# Editing a nanobody against a phage terminase small subunit

The target is a P27 family phage terminase small subunit from bacteria.

Target sequence: MKSPAPPKHLSAEARRWWRRLVSEYDITDEAGLLLLLAALEAFDRMRDAQAEIGRDGIVTLDRFGQRKPHPACVIERDARAQMLAALRALNLDLEPVRDAPGRPPGR

Starting nanobody, numbered sequentially rather than by an antibody scheme: EVQLVESGGGLVQPGRSLTLSCAASGFTVSSAAMGWYRQAPGKQRELVAAIVMGALKYADSVKGRFTISRDNAKNSIYLQMNSLRPEDTALYYCAAKRYSRNGPIYWGQGTQVTVSS

This is the structural model for those sequences.
Amino acid sequence: MKSPAPPKHLSAEARRWWRRLVSEYDITDEAGLLLLLAALEAFDRMRDAQAEIGRDGIVTLDRFGQRKPHPACVIERDARAQMLAALRALNLDLEPVRDAPGRPPGR
Amino acid sequence: EVQLVESGGGLVQPGRSLTLSCAASGFTVSSAAMGWYRQAPGKQRELVAAIVMGALKYADSVKGRFTISRDNAKNSIYLQMNSLRPEDTALYYCAAKRYSRNGPIYWGQGTQVTVSS
């Protein structure tokens, strides 16, 4: 079975992840590939937001001169969450914090 | 063979800092989800911090105080623990989940952190 190529709109870093994860997990089904694409598109948004914050700082001034978080901080947070949710659906995330004593990880 | 070896634990006073280290062998840390868990006496193991494809995760109780990092050249991860509190007292484990089908979570032996006056 032929490995699907990474979509060209992904960053070089995301395309390297695509190739690695497709190879390691042999992902060939449509649903799995859509989850991987969603994860890697979110990865790229997270990286882009981090780059903007790195240039501008995490705090900016609004039109009244008051301090507010850089708009990219929310974008980064949301992209990180979207990426991790997709990776979790592919079973590629570490197990979450346990809810109660006595329960094993990954219940 | 996969091995994870933690170090850097100890007894410290509240408000102080410690750095935990985890040296990995048998795989490359950049090719796995890497993290730190902790287990206090009588409690279940809980996730403290993780790096998953460059995304950083933290338990709410440690955000702003703990920082996870990775050094690919040393094939290691670290946990910088600042502003330590008595409730941070636990056995701290390094964990790895390699990006492979049906792969298990690998655990280290743990390093004890005790925060006490």

Every structure and binding effect here is predicted by computer, and none is measured.

## Val52 to Met and Lys57 to Met

The binder's Val52 and Lys57, in CDR2, both rest on target Leu84, and Lys57 forms a salt bridge with target Asp93. Can two methionines replace them?

The mutant underperforms in silico, so the starting design remains the parent sequence, the best so far and the base for further edits. No reliable pose emerges. The missing charge or the added length could be responsible.

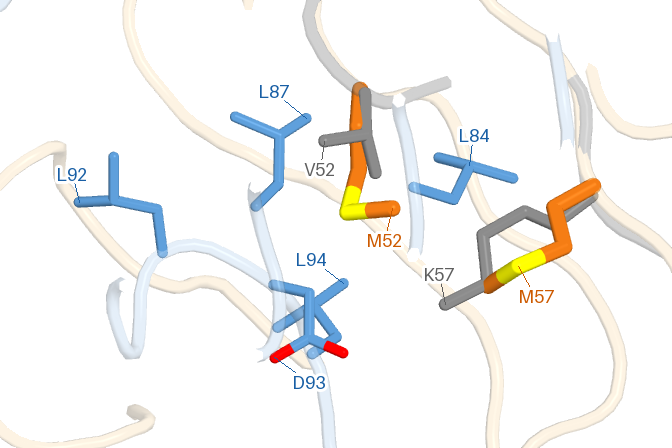
Val52 to Met and Lys57 to Met near target Leu84 and Asp93, with old side chains gray, new ones orange and target residues blue. The close-ups each come from a single predicted structure, whose polar contacts are dashed; only those that persist from model to model count as bonds in the text.

## Met53 to Gly

Met53 in CDR2 nestles against the target's helical residues Trp17, Leu21, Met83 and Leu87. What happens when glycine removes its side chain?

The edit is predicted to destabilize the complex and is dropped. The binder's placement is uncertain, but glycine probably leaves this hydrophobic patch unfilled.

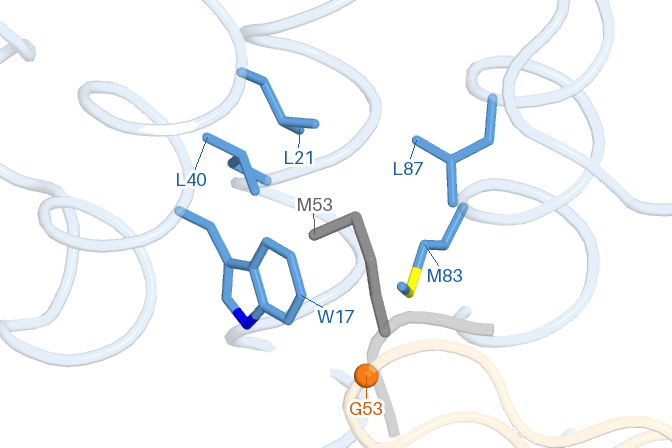
Met53 to Gly, overlaid on the parent pose near target Trp17 and Leu87.

## Met53 to Tyr and Ile105 to Phe

While Met53 covers that patch, Ile105 in CDR3 leans on target Leu94. Would aromatic rings suit both spots?

This pair underperforms in silico and is set aside. Rigid rings may fit poorly, though without a dependable pose neither edit can be singled out.

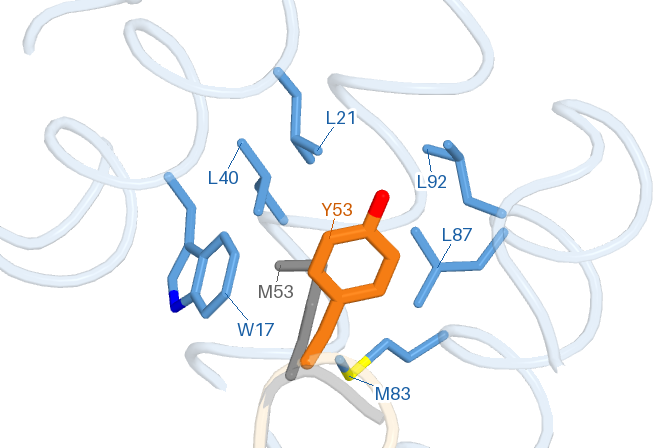
Met53 to Tyr, overlaid on the parent pose near target Trp17 and Leu87.

## Ile105 to Leu

Does target Leu94 prefer leucine, with its shifted branch point, to the binder's Ile105?

The mutant matches the parent sequence in silico and is not kept. Leu105 only grazes target Leu94, while binder Trp107 gains contact with target Pro104, perhaps compensating.

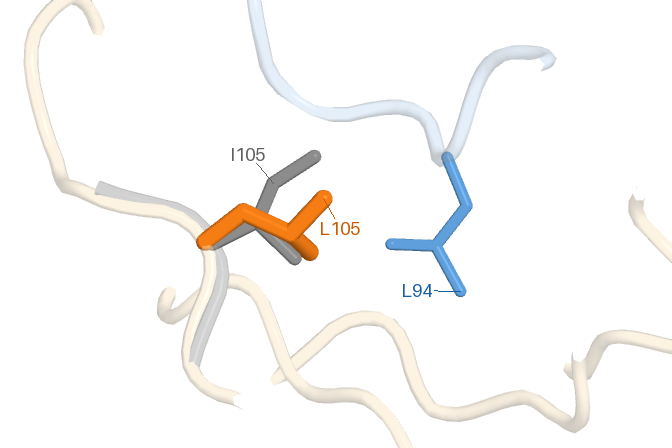
Ile105 to Leu beside target Leu94, with the old binder overlaid on the new pose.

## Tyr99 to Asp

Tyr99 in CDR3 lies against target Trp17 and Leu21. What does a small acid do there?

Predicted stability is about the same, and tyrosine stays. Asp99 merely brushes target Glu24 and Tyr25. Binder Met53 gains target Phe43 and binder Arg101 gains a backbone hydrogen bond to target Asn91, while binder Ala33 loses target Leu94. These shifts may balance out.

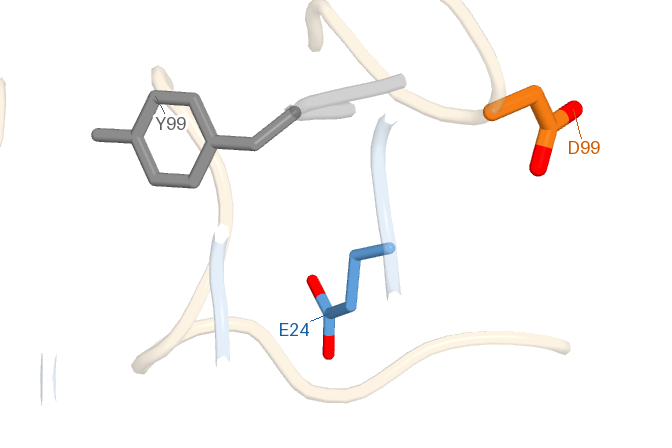
Tyr99 to Asp near target Glu24, with the old binder overlaid on the new pose.

## Ser100 to Gly and Asn102 to Asp

In CDR3, Ser100 skims target Glu24 and Tyr25, and Asn102 has no consistent partner. How do glycine and aspartate fare?

Together they are predicted to destabilize the complex, and neither is retained. The pose is unresolved, leaving extra loop flexibility and the new charge as possible causes.

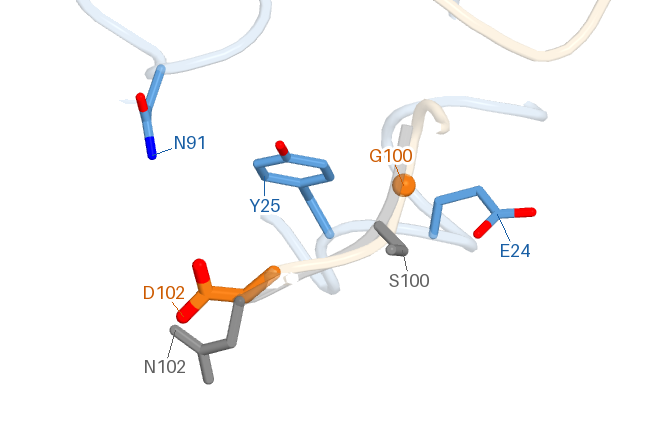
Ser100 to Gly and Asn102 to Asp, overlaid on the parent pose near target Glu24, Tyr25 and Asn91.

## Val52 to Tyr and Lys97 to Tyr

Binder Val52 contacts target Leu84, and Lys97 in CDR3 hydrogen-bonds to target Asn91, including its backbone. Can tyrosines serve at both positions?

The mutant underperforms in silico and is discarded. It has no trustworthy pose, but crowding or loss of the lysine's bonds would be plausible reasons.

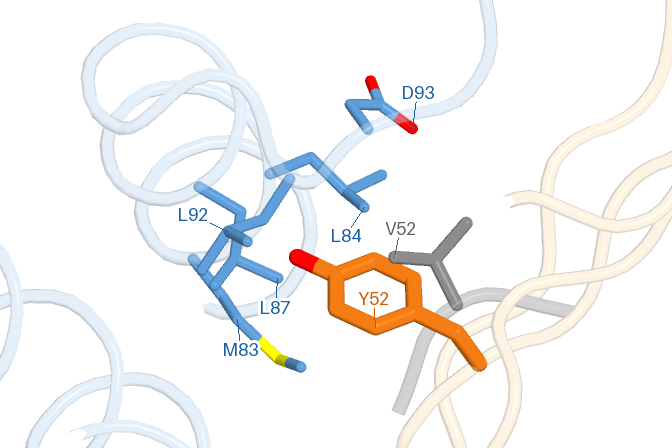
Val52 to Tyr, overlaid on the parent pose near target Leu84 and Asp93.

## Gly35 to Leu

Gly35 in CDR1 sits just within reach of target Leu94. What if it carries a leucine side chain?

Leucine is predicted to destabilize the complex, so glycine remains. No clear binding mode appears, and there may simply be too little room.

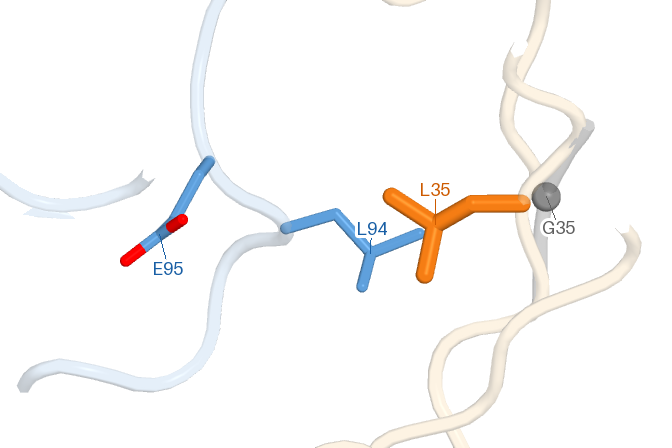
Gly35 to Leu, overlaid on the parent pose near target Leu94 and Glu95.

## Ser30 to Thr and Met34 to Arg

In CDR1, Ser30 lightly touches target Trp17 and Arg20, as Met34 does target Leu94. Do threonine and arginine change the picture?

The pair underperforms in silico, lacks a convincing pose and is dropped. Such faint contacts explain little, but position 34 usually faces a nanobody's core, where arginine could disturb the fold.

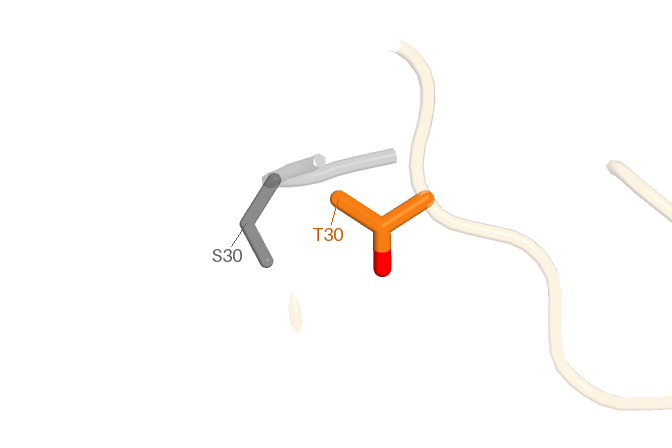
Ser30 to Thr, overlaid on the parent pose, with no target residue close enough to draw.

## Ser31 to Asp and Leu56 to Pro

Ser31 in CDR1 grazes target Arg20, and Leu56 in CDR2 grazes target Arg80. What do aspartate and proline do beside these arginines?

The mutant outperforms in silico and becomes the parent sequence. Asp31 forms a salt bridge with target Arg20, Pro56 stays in faint contact with target Arg80, and binder Arg101 adds a backbone hydrogen bond to target Asn91. Charge pairing may help, as may a stiffer CDR2, but the effects cannot be separated.

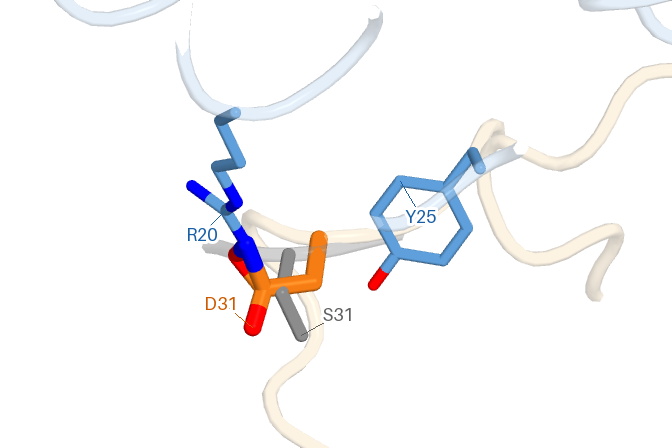
Ser31 to Asp beside target Arg20 and Tyr25.

## Ala33 to Ile and Val52 to Ile

Ala33 in CDR1 now meets target Asp93 and Leu94, while binder Val52 meets target Leu84 and Asp93. Is there room for two isoleucines?

The pair is predicted to stabilize the complex, and both carry forward. Those contacts persist, and Ile33 also reaches target Leu92. Elsewhere, binder Arg101 trades a salt bridge with target Asp29 for packing on target Tyr25, and binder Lys57 and Lys97 lose contacts with target Leu94 and Asn91, respectively. Modest extra hydrophobic bulk probably improves the fit.

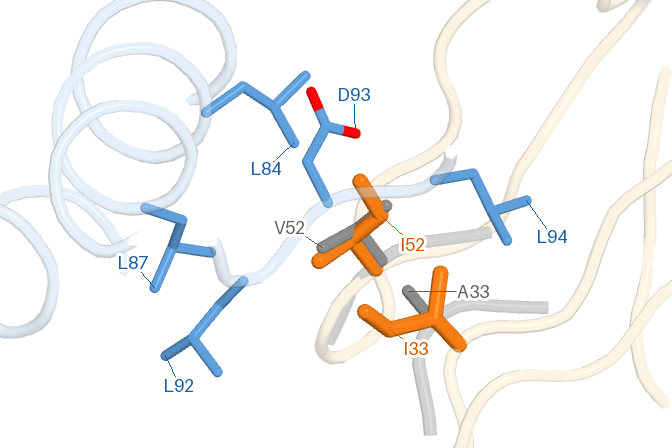
Ala33 to Ile and Val52 to Ile near target Leu84, Leu92, Asp93 and Leu94.

## Met53 to Trp

Binder Met53 currently rests on target Trp17 and Leu87. Does tryptophan's broader surface suit them?

It underperforms in silico by a wide margin, and methionine stays. With no credible pose, the likely reading is that the double ring is too bulky or rigid.

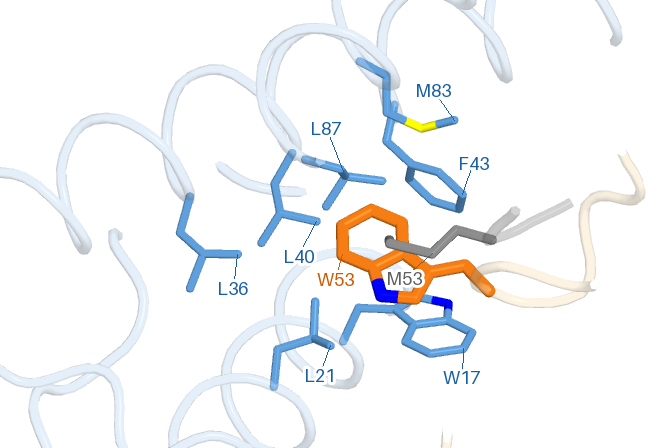
Met53 to Trp among target Trp17, Leu21, Phe43 and Leu87.

## Ile105 to Trp

How does tryptophan fare in place of binder Ile105, against target Leu94?

Predicted stability hardly moves, so isoleucine remains. Trp105 settles on target Pro96 instead. Binder Arg45, Met53 and Ala55 gain contacts, while binder Ile33 and Tyr37 lose packing along the target's Leu92 to Leu94 loop. As with leucine, the position appears tolerant.

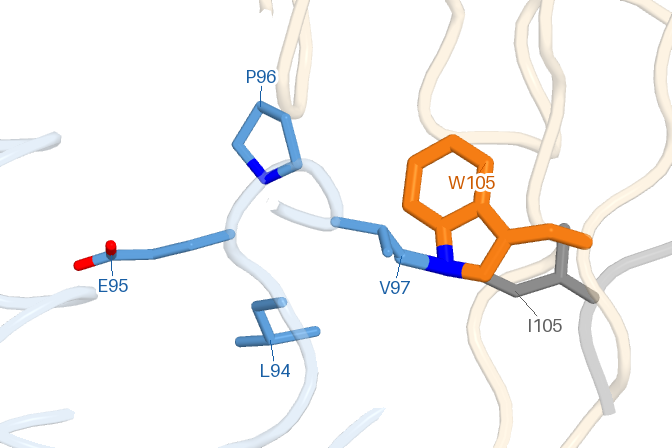
Ile105 to Trp near target Leu94, Glu95 and Pro96.

## Lys97 to Asp and Tyr99 to Asn

Binder Lys97 now only skims target Asn91, Asp93 and Leu94, while binder Tyr99 covers target Trp17 and Leu21. What follows from reversing the charge and swapping the ring for asparagine?

The mutant is predicted to destabilize the complex severely and is discarded. Its pose is unsettled. Since position 99 tolerates aspartate, suspicion falls on Asp97 repelling target Asp93, although that edit is not tested alone.

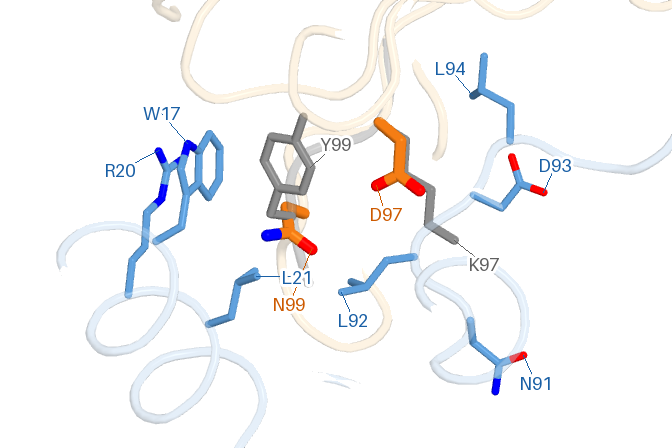
Lys97 to Asp and Tyr99 to Asn, overlaid on the parent pose near target Trp17, Leu21 and Asp93.

## Lys97 to Arg

What if binder Lys97, loosely touching that same target loop, becomes arginine?

This mutant outperforms in silico and takes over as the parent sequence. Arg97 hydrogen-bonds to the backbone of target Asp93, and binder Ala55 replaces Lys57 against target Leu84. Arginine's longer reach and additional donors probably secure the bond while keeping a positive charge beside an acidic loop.

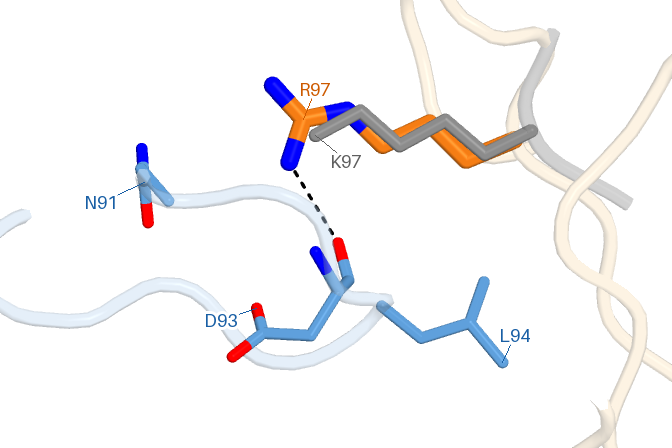
Lys97 to Arg beside target Asn91, Asp93 and Leu94.

## Arg101 to Met

Arg101 in CDR3 lies on target Tyr25 and shares a backbone-to-backbone hydrogen bond with target Glu24. Can uncharged methionine do that job?

The edit is predicted to stabilize the complex and joins the parent sequence. Both interactions survive, and binder Ser100 gains a backbone hydrogen bond to target Tyr25. This spot seems to need a flexible nonpolar chain more than a charge.

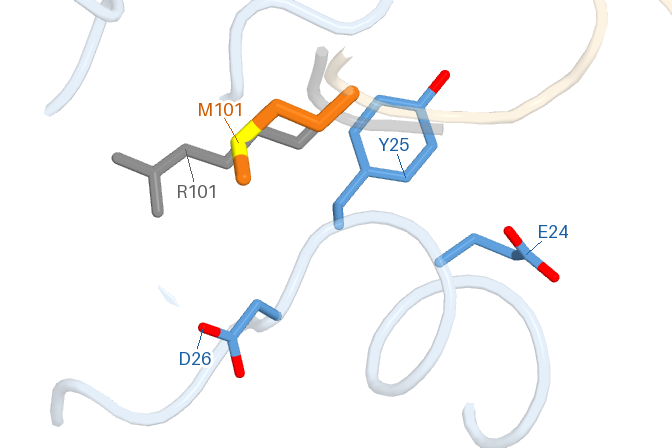
Arg101 to Met beside target Glu24, Tyr25 and Asp26.

## Met53 to Tyr

Binder Met53 now touches target Trp17, Phe43 and Leu87. Does tyrosine, as a lone edit, suit these largely aromatic neighbors?

The mutant heavily underperforms in silico and is dropped. No firm pose emerges, but alongside glycine and tryptophan, the result suggests a site that needs filling by something hydrophobic and pliable.

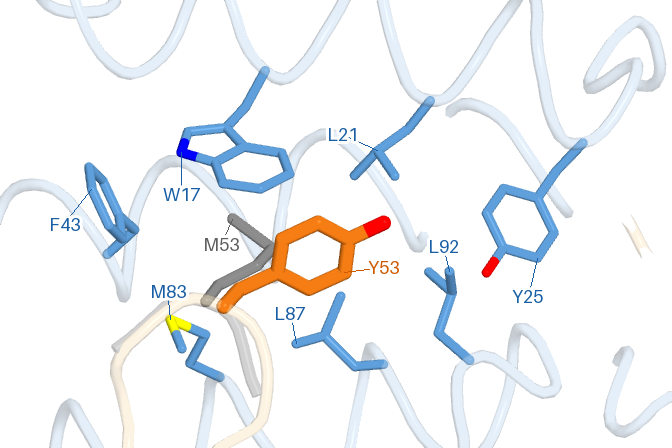
Met53 to Tyr, overlaid on the parent pose near target Trp17, Phe43 and Leu87.

## Ser100 to Gly

Binder Ser100 bonds to target Tyr25 through its backbone. Is glycine enough?

A large destabilization of the complex is predicted, so serine stays. The hydrogen bond persists, but binder Arg45 loses its salt bridge with target Glu95, and binder Arg97 and Tyr99 lose packing on target Leu94 and Arg20, respectively. Binder Ile33, Ile52 and Tyr99 gain other contacts. These mixed changes hardly explain so large a drop, though glycine may loosen CDR3.

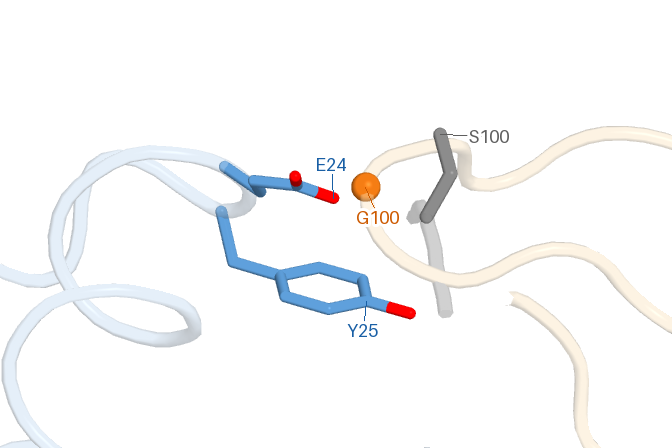
Ser100 to Gly beside target Glu24 and Tyr25.

## The resulting design

The best design combines Ser31 to Asp, Ala33 to Ile, Val52 to Ile, Leu56 to Pro, Lys97 to Arg and Arg101 to Met. It far outperforms the start in silico, and its interface is modelled with moderate confidence.

Final sequence: EVQLVESGGGLVQPGRSLTLSCAASGFTVSDAIMGWYRQAPGKQRELVAAIIMGAPKYADSVKGRFTISRDNAKNSIYLQMNSLRPEDTALYYCAARRYSMNGPIYWGQGTQVTVSS

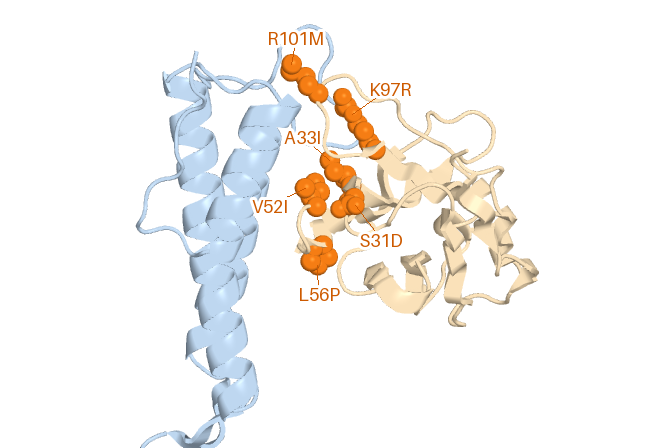
The final complex, with the target pale blue, the binder pale orange and side chains that differ from the start as orange spheres.

## What this target wants from a binder

Against the target's helices, the predictions favor flexible or modestly sized hydrophobic side chains: binder Met53 on target Trp17, Phe43 and Leu87, binder Met101 on target Tyr25, and binder Ile52 on target Leu84. They also favor binder Asp31 opposite target Arg20, tested only together with binder Pro56, which rests on target Arg80.

Along the target's Asp93 to Pro96 loop, they favor positive charge around a hydrophobic center. Binder Lys57 and Arg97 engage target Asp93, binder Arg45 and Tyr37 hold target Glu95, and binder Ile33, tested only with Ile52, covers target Leu94.

Binder positions 99 and 105 tolerate the single edits tried, without gain. The predictions argue against glycine or aromatic rings at binder position 53, leucine at 35, glycine at 100 and, less certainly, an acid at 97.